A proline in a short loop between helices is the landmark of this site, with valines beside it and a mix of greasy and acidic side chains on the helices nearby. The target is an EVE domain-containing protein from Mycolicibacterium. Every structure here, and every effect on binding, comes from a computer prediction rather than an experiment.

Target sequence: MRIDLDTLGAWVIKCNPAVTELAPMVATGRANSSWCVAENYRTRLMAPGQQVVFWVSAHRQQGIWGAGTVTAAPAPVDGALRVGVCLPLLSRPVTAAELKVVPGLAGIEPLRAPQQSNPSWLHAGEWDLVAPLLSAAR

Starting binder: NEDELDFDPDNPNMSPLELQQALGEKLVASGEMSREDAELQFKIFKGVLGEEDQKKWIRAAVQDAREKRRQ

Folding the sequences together gives this model.
Amino acid sequence: MRIDLDTLGAWVIKCNPAVTELAPMVATGRANSSWCVAENYRTRLMAPGQQVVFWVSAHRQQGIWGAGTVTAAPAPVDGALRVGVCLPLLSRPVTAAELKVVPGLAGIEPLRAPQQSNPSWLHAGEWDLVAPLLSAAR
Amino acid sequence: NEDELDFDPDNPNMSPLELQQALGEKLVASGEMSREDAELQFKIFKGVLGEEDQKKWIRAAVQDAREKRRQ
């Protein structure tokens, strides 16, 4: 499925703790407000107000740790394209193990392709399944 | 069809909770799902979803299991 504004449910910003430290984000209760993204047709669609989930990979509790919105469209910063976000952390993660047992979510991009550049995405149908889990974890 | 999951997600004699529990036990017995995953799935199903979402979930779960068998 090719992403467009009609099929977009939410963006996924992925964090590998071996690359970007989690501790400061946990201490403030928010993920970092700026993330590098690949320059492609996806990132040209990113705009303020769109839904974003924060994904932590390579962790005992890997999965969705936060949710919020795009605050600034991707722009060049020091030779890299960076998107602005506001991503409050959930009171508890919605883990990859939990997501895998929800019918329709086992094939989401962050599970299938965890090493792909940011951003990943959830289509609208996937977002409809994820959103109740996030509400329960706030 | 021997590969087709024999399960009626619309069985009018079973509640959504009964249907989900029966589906989970069937998939565990066949080896398609671990008991740990089936227990987690049921916890989410019961604790997070309203009844209409539970019905949609069960239909989607049966469809997903049948598709996986065909692969």
């Amino acid at each position: 499925m090719r992403i467009d504004l009609d099929t977009l449910g939410a963006w996924v910003i992925k964090c590998n703790p071996a690359v970007t430290e989690l501790a400061p984000m946990v201490a403030t209760g928010r993920a970092n407000s700026s993330w590098c993204v690949a320059e492609n047709y996806r990132t040209r669609l990113m705009a303020p107000g769109q839904q974003v989930v924060f994904w932590v990979s390579a962790h005992r509790q890997q999965g969705i740790w936060g949710a919020g919105t795009v605050t600034a469209a991707p722009a060049p910063v020091d030779g890299a394209l960076r998107v602005g976000v506001c991503l409050p952390l959930l009171s508890r993660p919605v883990t990859a193990a939990e997501l895998k047992v929800v019918p329709g979510l086992a094939g989401i991009e962050p599970l299938r392709a965890p090493q792909q550049s940011n951003p990943s995405w959830l289509h609208a149908g996937e977002w409809d399944l994820v959103a109740p889990l996030l509400s329960a974890a706030r | 069809n021997e590969d087709e999951l024999d399960f009626d997600p619309d069985n009018p004699n079973m509640s959504p909770l009964e249907l989900q529990q029966a589906l989970g036990e069937k998939l565990v017995a066949s080896g398609e799902m671990s008991r740990e995953d089936a227990e987690l799935q049921f916890k989410i199903f019961k604790g997070v979803l309203g009844e209409e979402d539970q019905k949609k979930w069960i239909r989607a779960a049966v469809q997903d299991a049948r598709e996986k068998r065909r692969q």

The binder has 71 residues, so any higher number, such as that landmark Pro103, belongs to the target. Each round mutates the best design so far, called the reference, and is compared with it.

Round 1 is Q41V, in the binder's second helix, where Gln41 lies against Val101 and hydrogen-bonds to its backbone. The variant is expected to be a weaker binder. It has no reliable docked structure, but valine's side chain cannot hydrogen-bond, which is the likely cost.

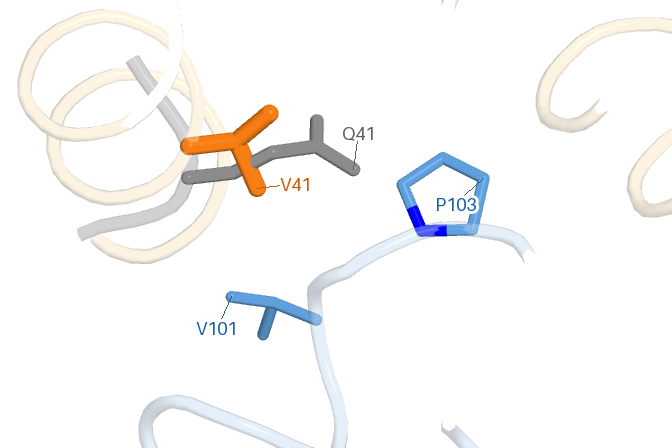
Q41V near Val101 and Pro103, with the old side chain gray, the new one orange and target residues blue. These views use one predicted model apiece and draw its polar contacts as dashes; the text counts only contacts that most of the models share.

Round 2 tries L40F next door, where Leu40 also rests on Val101. A weaker binder is expected, and its placement is uncertain. A rigid aromatic ring may fit this spot less easily than leucine.

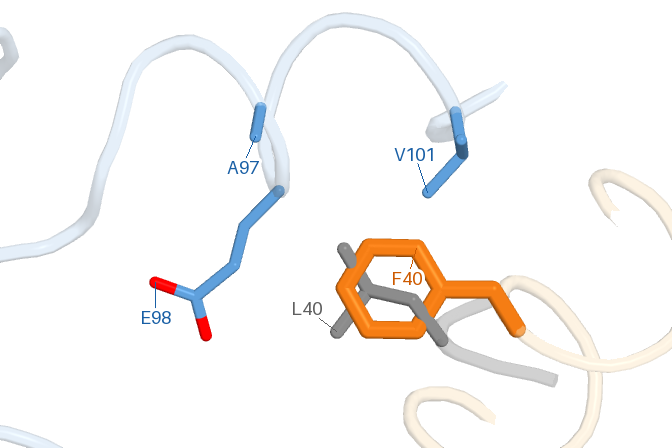
L40F beside Ala97, Glu98 and Val101.

In round 3, I44T changes a second-helix isoleucine that leans on Glu98. This is expected to be a weaker binder. No dependable complex emerges, though the smaller, more polar threonine plausibly gives up useful nonpolar surface.

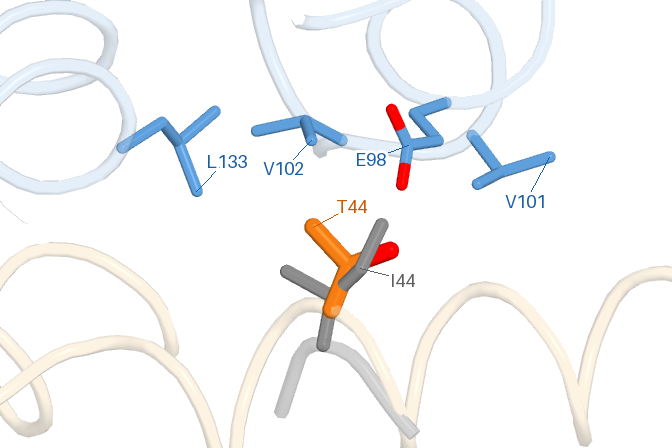
I44T with Glu98, Val101, Val102 and Leu133.

Round 4 combines I44N, V48L and W57Y. Ile44 touches Glu98, Val48 in a binder loop meets Leu133, and Trp57 in the third helix covers Val102 and Pro103. Together they are expected to make a weaker binder. The docking is unreliable and the effects cannot be separated, although both asparagine and tyrosine reduce hydrophobic bulk.

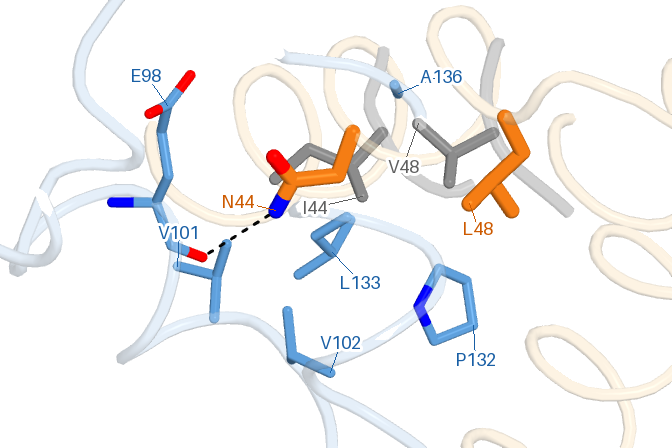
I44N and V48L near Glu98, Val102, Pro132 and Leu133.

Round 5 brings D37E, L40G and A60F. Asp37 and Leu40 sit against Val101 from the second helix, while Ala60 in the third just grazes Pro103. The expectation is a weaker binder. With no trustworthy structure, I can only suggest that glycine loosens the helix or phenylalanine crowds the proline.

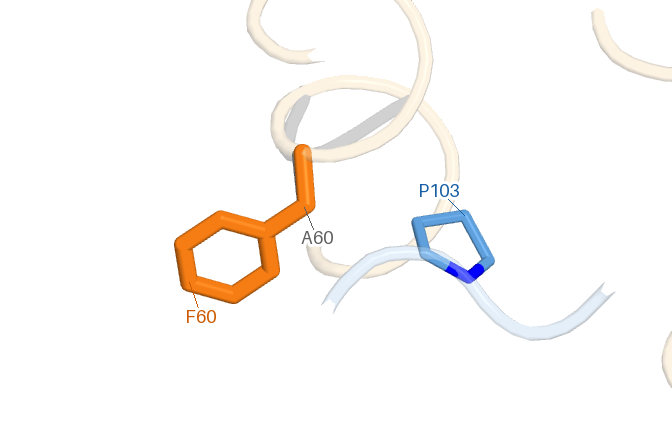
A60F near Pro103, overlaid on the earlier design's pose.

Round 6 is D64E, at a third-helix aspartate with no consistent target contact. The result is expected to be a stronger binder, and it becomes the reference. Glu64 brushes Pro103 and Gly104, so the extra methylene probably brings the same charge within reach of the target loop.

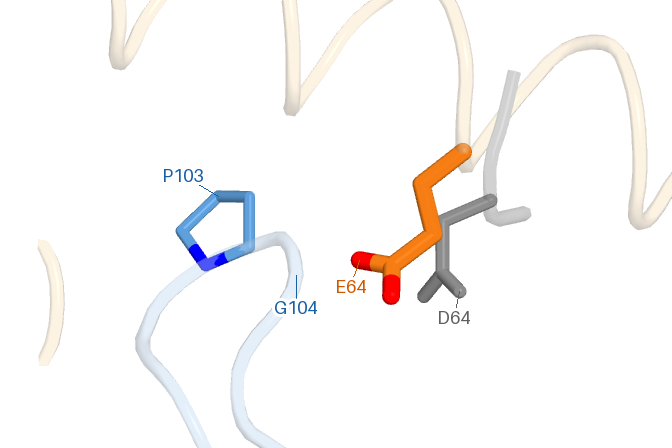
D64E beside Pro103 and Gly104.

Round 7 tests Q41Y, replacing the glutamine that touches Val101 and bonds to its backbone. This one is expected to be a much weaker binder. Tyr41 lies across Val101, Val102 and Pro103, but the hydrogen bond is gone, and Trp57 shifts off Pro103 onto Leu129 and Leu133. The added packing apparently cannot pay for the lost bond and the displaced tryptophan.

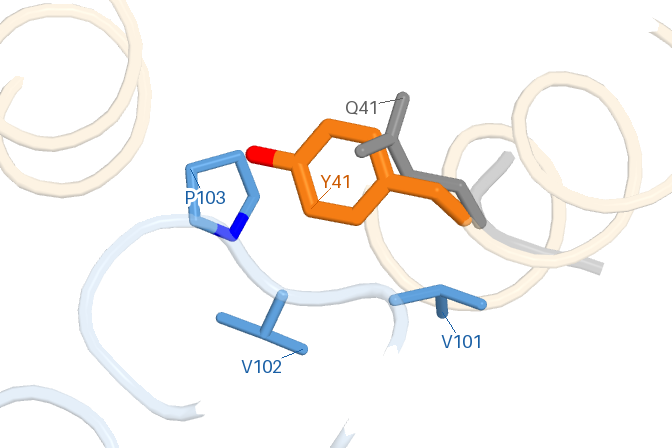
Q41Y with Val101, Val102 and Pro103.

Round 8 makes K56R in the third helix, where Lys56 only skims Asp128. A much stronger binder is expected, and it takes over as the reference. Arg56 settles against Asp128 and Leu129. Its broad, flat guanidinium group likely offers more surface than lysine's amine while keeping a positive charge near the target's acid.

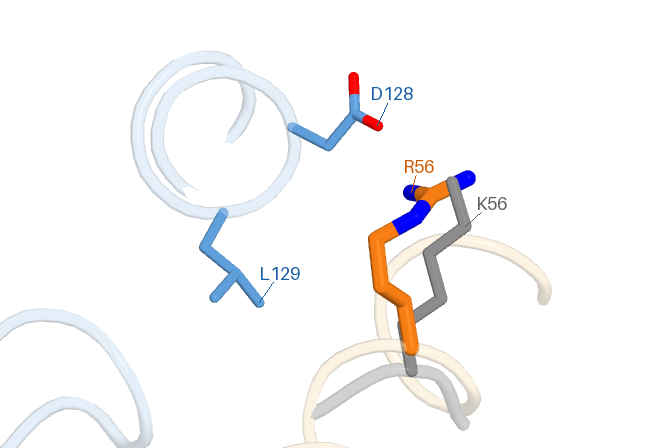
K56R beside Asp128 and Leu129.

Round 9 is E64G. In the current reference, Glu64 presses on Pro103 and hydrogen-bonds to the backbone of Gly104. The glycine version is expected to be a weaker binder. It holds no lasting contact with the target, which supports the idea that this position needs reach.

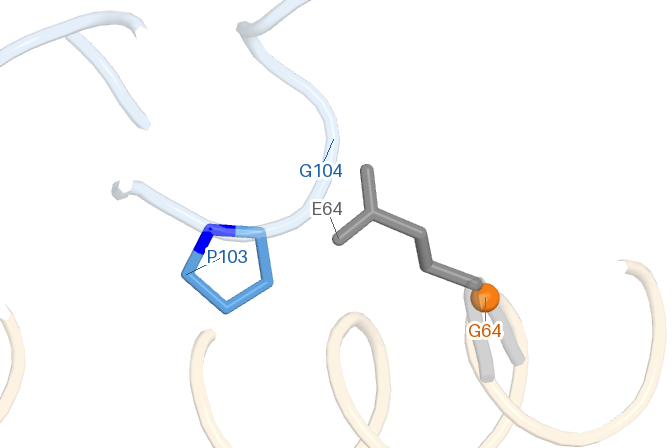
E64G near Pro103 and Gly104.

Round 10 groups D37M, W57Y and E64K. Asp37 rests on Val101, Trp57 covers Val102 and Pro103, and Glu64 touches Pro103 and bonds to Gly104. The trio is expected to give a much weaker binder, with no credible docked arrangement. Lysine cannot accept a hydrogen bond as glutamate does, and tyrosine is smaller than tryptophan, but no single mutation can be blamed.

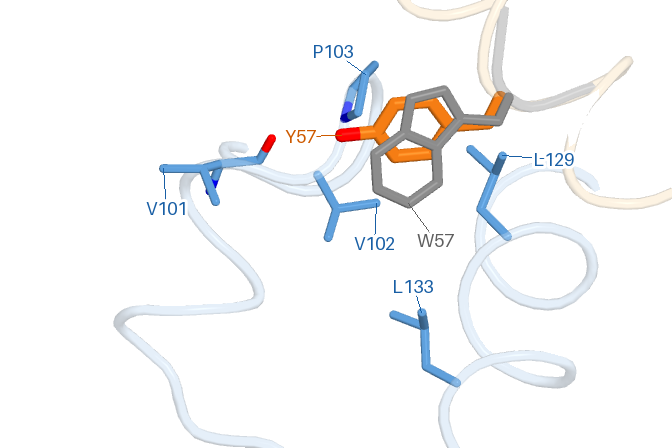
W57Y near Val102, Pro103 and Leu129, overlaid on the earlier design's pose.

Round 11 applies L40K, Q41R and V48I. Leu40 lies on Val101, Gln41 bonds to the Val101 backbone while touching that residue and Pro103, and Val48 by now only grazes Pro132 and Leu133. The combination is expected to be a stronger binder, so all three enter the reference. Arg41 keeps the hydrogen bond and the Pro103 contact, Ile48 sits firmly on Pro132 and Leu133, and both Lys40 and Asp37 merely brush Val101. Isoleucine's extra carbon may improve the fit, but this round cannot divide the credit.

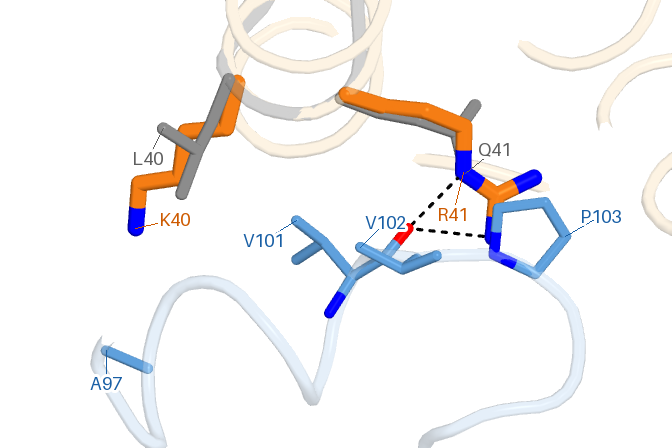
Q41R and L40K with Ala97, Val101, Val102 and Pro103.

Round 12 puts I44T into this new background, where Ile44 contacts both Glu98 and Val102. Here the expectation is a much weaker binder. Thr44 makes only glancing contact with Glu98, Val101, Val102 and Leu133, while Lys40 and Arg41 close in on Val101. Threonine seems too small and polar to fill the space, consistent with round 3.

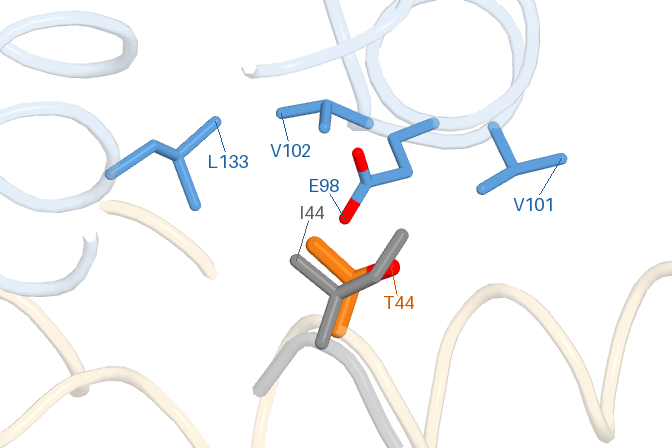
I44T among Glu98, Val101, Val102 and Leu133.

Round 13 joins D37N, I44F and R56L. Asp37 skims Val101, Ile44 sits on Glu98 and Val102, and Arg56 lies against Asp128. The variant is expected to be a much weaker binder and cannot be placed with confidence. Losing the positive charge beside Asp128 and overfilling position 44 are both plausible causes.

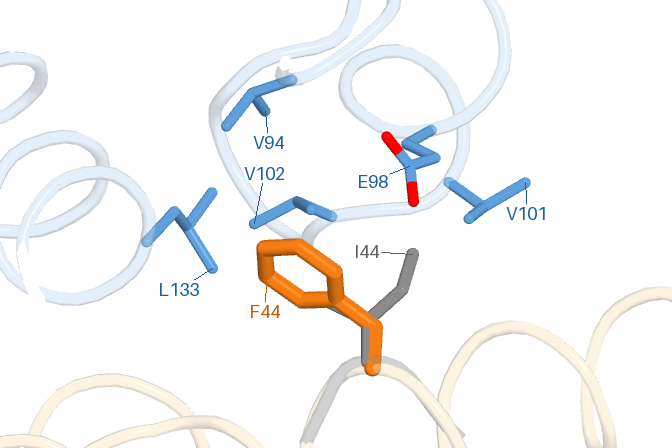
I44F near Glu98, Val102 and Leu133, overlaid on the earlier design's pose.

Round 14 is the reversion R41Q, removing an arginine that bonds to the Val101 backbone and touches Pro103. Going back is expected to yield a weaker binder. Gln41 keeps both interactions and adds packing on Val101, so the contacts do not explain the drop. The comparison does show that arginine is favored in its own right in this background.

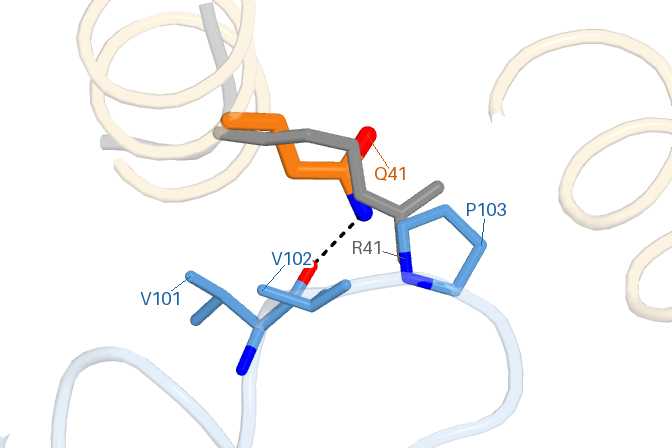
R41Q with Val101, Val102 and Pro103.

Round 15 tries E64W at the glutamate that rests on Pro103 and bonds to Gly104. What comes out is expected to be a much weaker binder. Trp64 lies against both residues without the hydrogen bond, and the interface rearranges. Met33 gains contact with Pro103, Lys40 with Val101 and Leu49 with Ala136, but Arg41 loses its bond to Val101, Ile44 leaves Val102 and Trp57 leaves Pro103. The bulky ring probably levers the binder out of position.

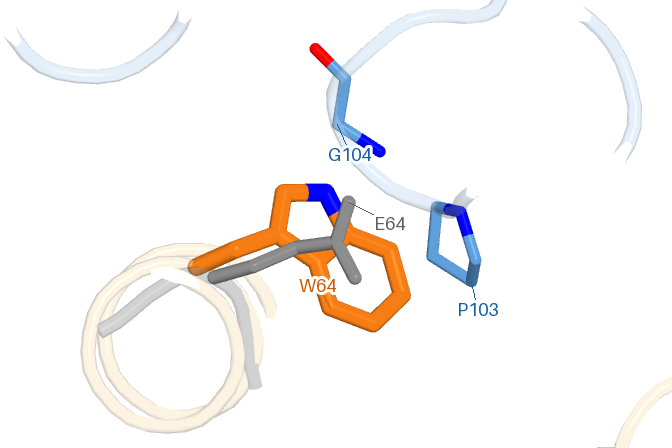
E64W near Pro103 and Gly104, with the old binder overlaid on the new pose.

Round 16 makes D37S, at an aspartate that only just reaches Val101. A much weaker binder is expected. Ser37 has no stable target contact, Arg41 and Ile44 move onto Val101, and the contacts of Ile44 with Val102 and of Ile48 with Leu133 disappear. So light a touch hardly explains so large an effect; perhaps the aspartate helps position the second helix or its positively charged neighbors.

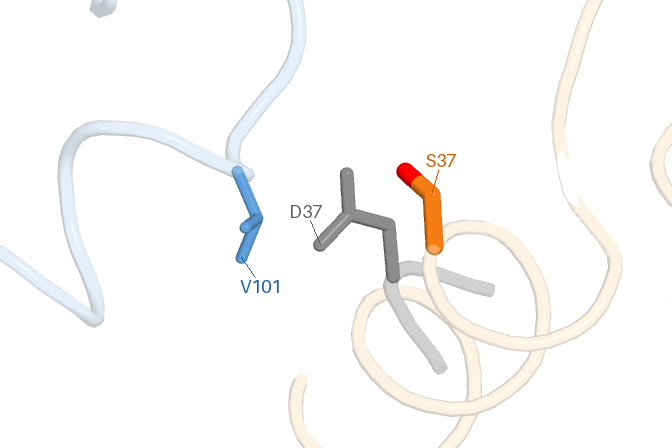
D37S beside Val101.

Round 17 combines G47F, W57F and A60W. Gly47 in the second helix grazes Ala136, Trp57 covers Val102 and Pro103, and Ala60 now nestles against Pro103 and Leu129. This set is expected to be a much weaker binder, and no convincing complex forms in the prediction. Two large rings replacing tiny residues may hold the surfaces apart, though the smaller ring at 57 could also contribute.

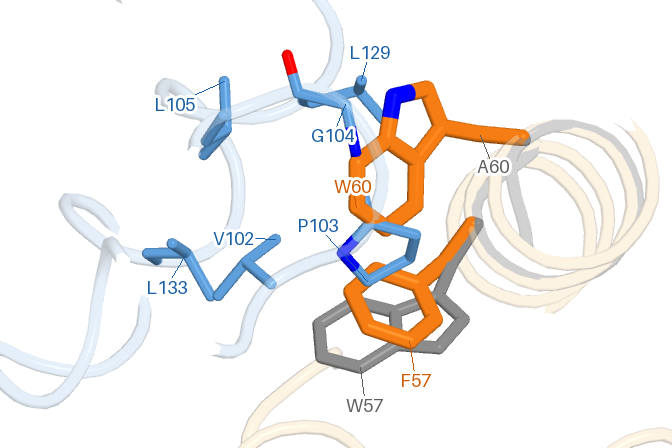
W57F and A60W near Val102, Pro103 and Leu129, overlaid on the earlier design's pose.

The best design overall is the reference from round 11, carrying L40K, Q41R, V48I, K56R and D64E. It is expected to be a much stronger binder than the starting design, and its interface is predicted with confidence.

Final binder: NEDELDFDPDNPNMSPLELQQALGEKLVASGEMSREDAEKRFKIFKGILGEEDQKRWIRAAVQEAREKRRQ

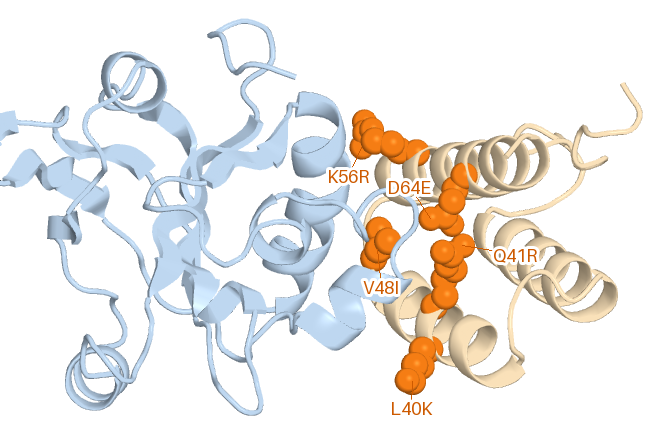
The final complex, with the target pale blue, the binder pale orange and side chains that differ from the start as orange spheres.

For this target, the predictions favor a binder that grips the loop from Val101 to Gly104 with two backbone hydrogen bonds. Position 41 needs a long, flexible donor for Val101, with arginine preferred over glutamine. Position 64 needs an acceptor that reaches Gly104, which glutamate supplies. Around these, the favored design packs Ile44 on Glu98 and Val102, Trp57 on Val102 and Pro103, and the small Ala60 and Ala61 against Pro103. On the neighboring target helix, it places Arg56 at Asp128, Ile48 on Pro132 and Leu133, and Asp53 against Pro132.

The predictions disfavor aromatic rings at 40, 41 and 64, valine at 41, threonine at 44, glycine at 64 and serine in place of Asp37. Shrinking Trp57 or enlarging Ala60 also looks unpromising, although those mutations were only tried alongside others. Above all, avoid trading either backbone hydrogen bond for extra bulk.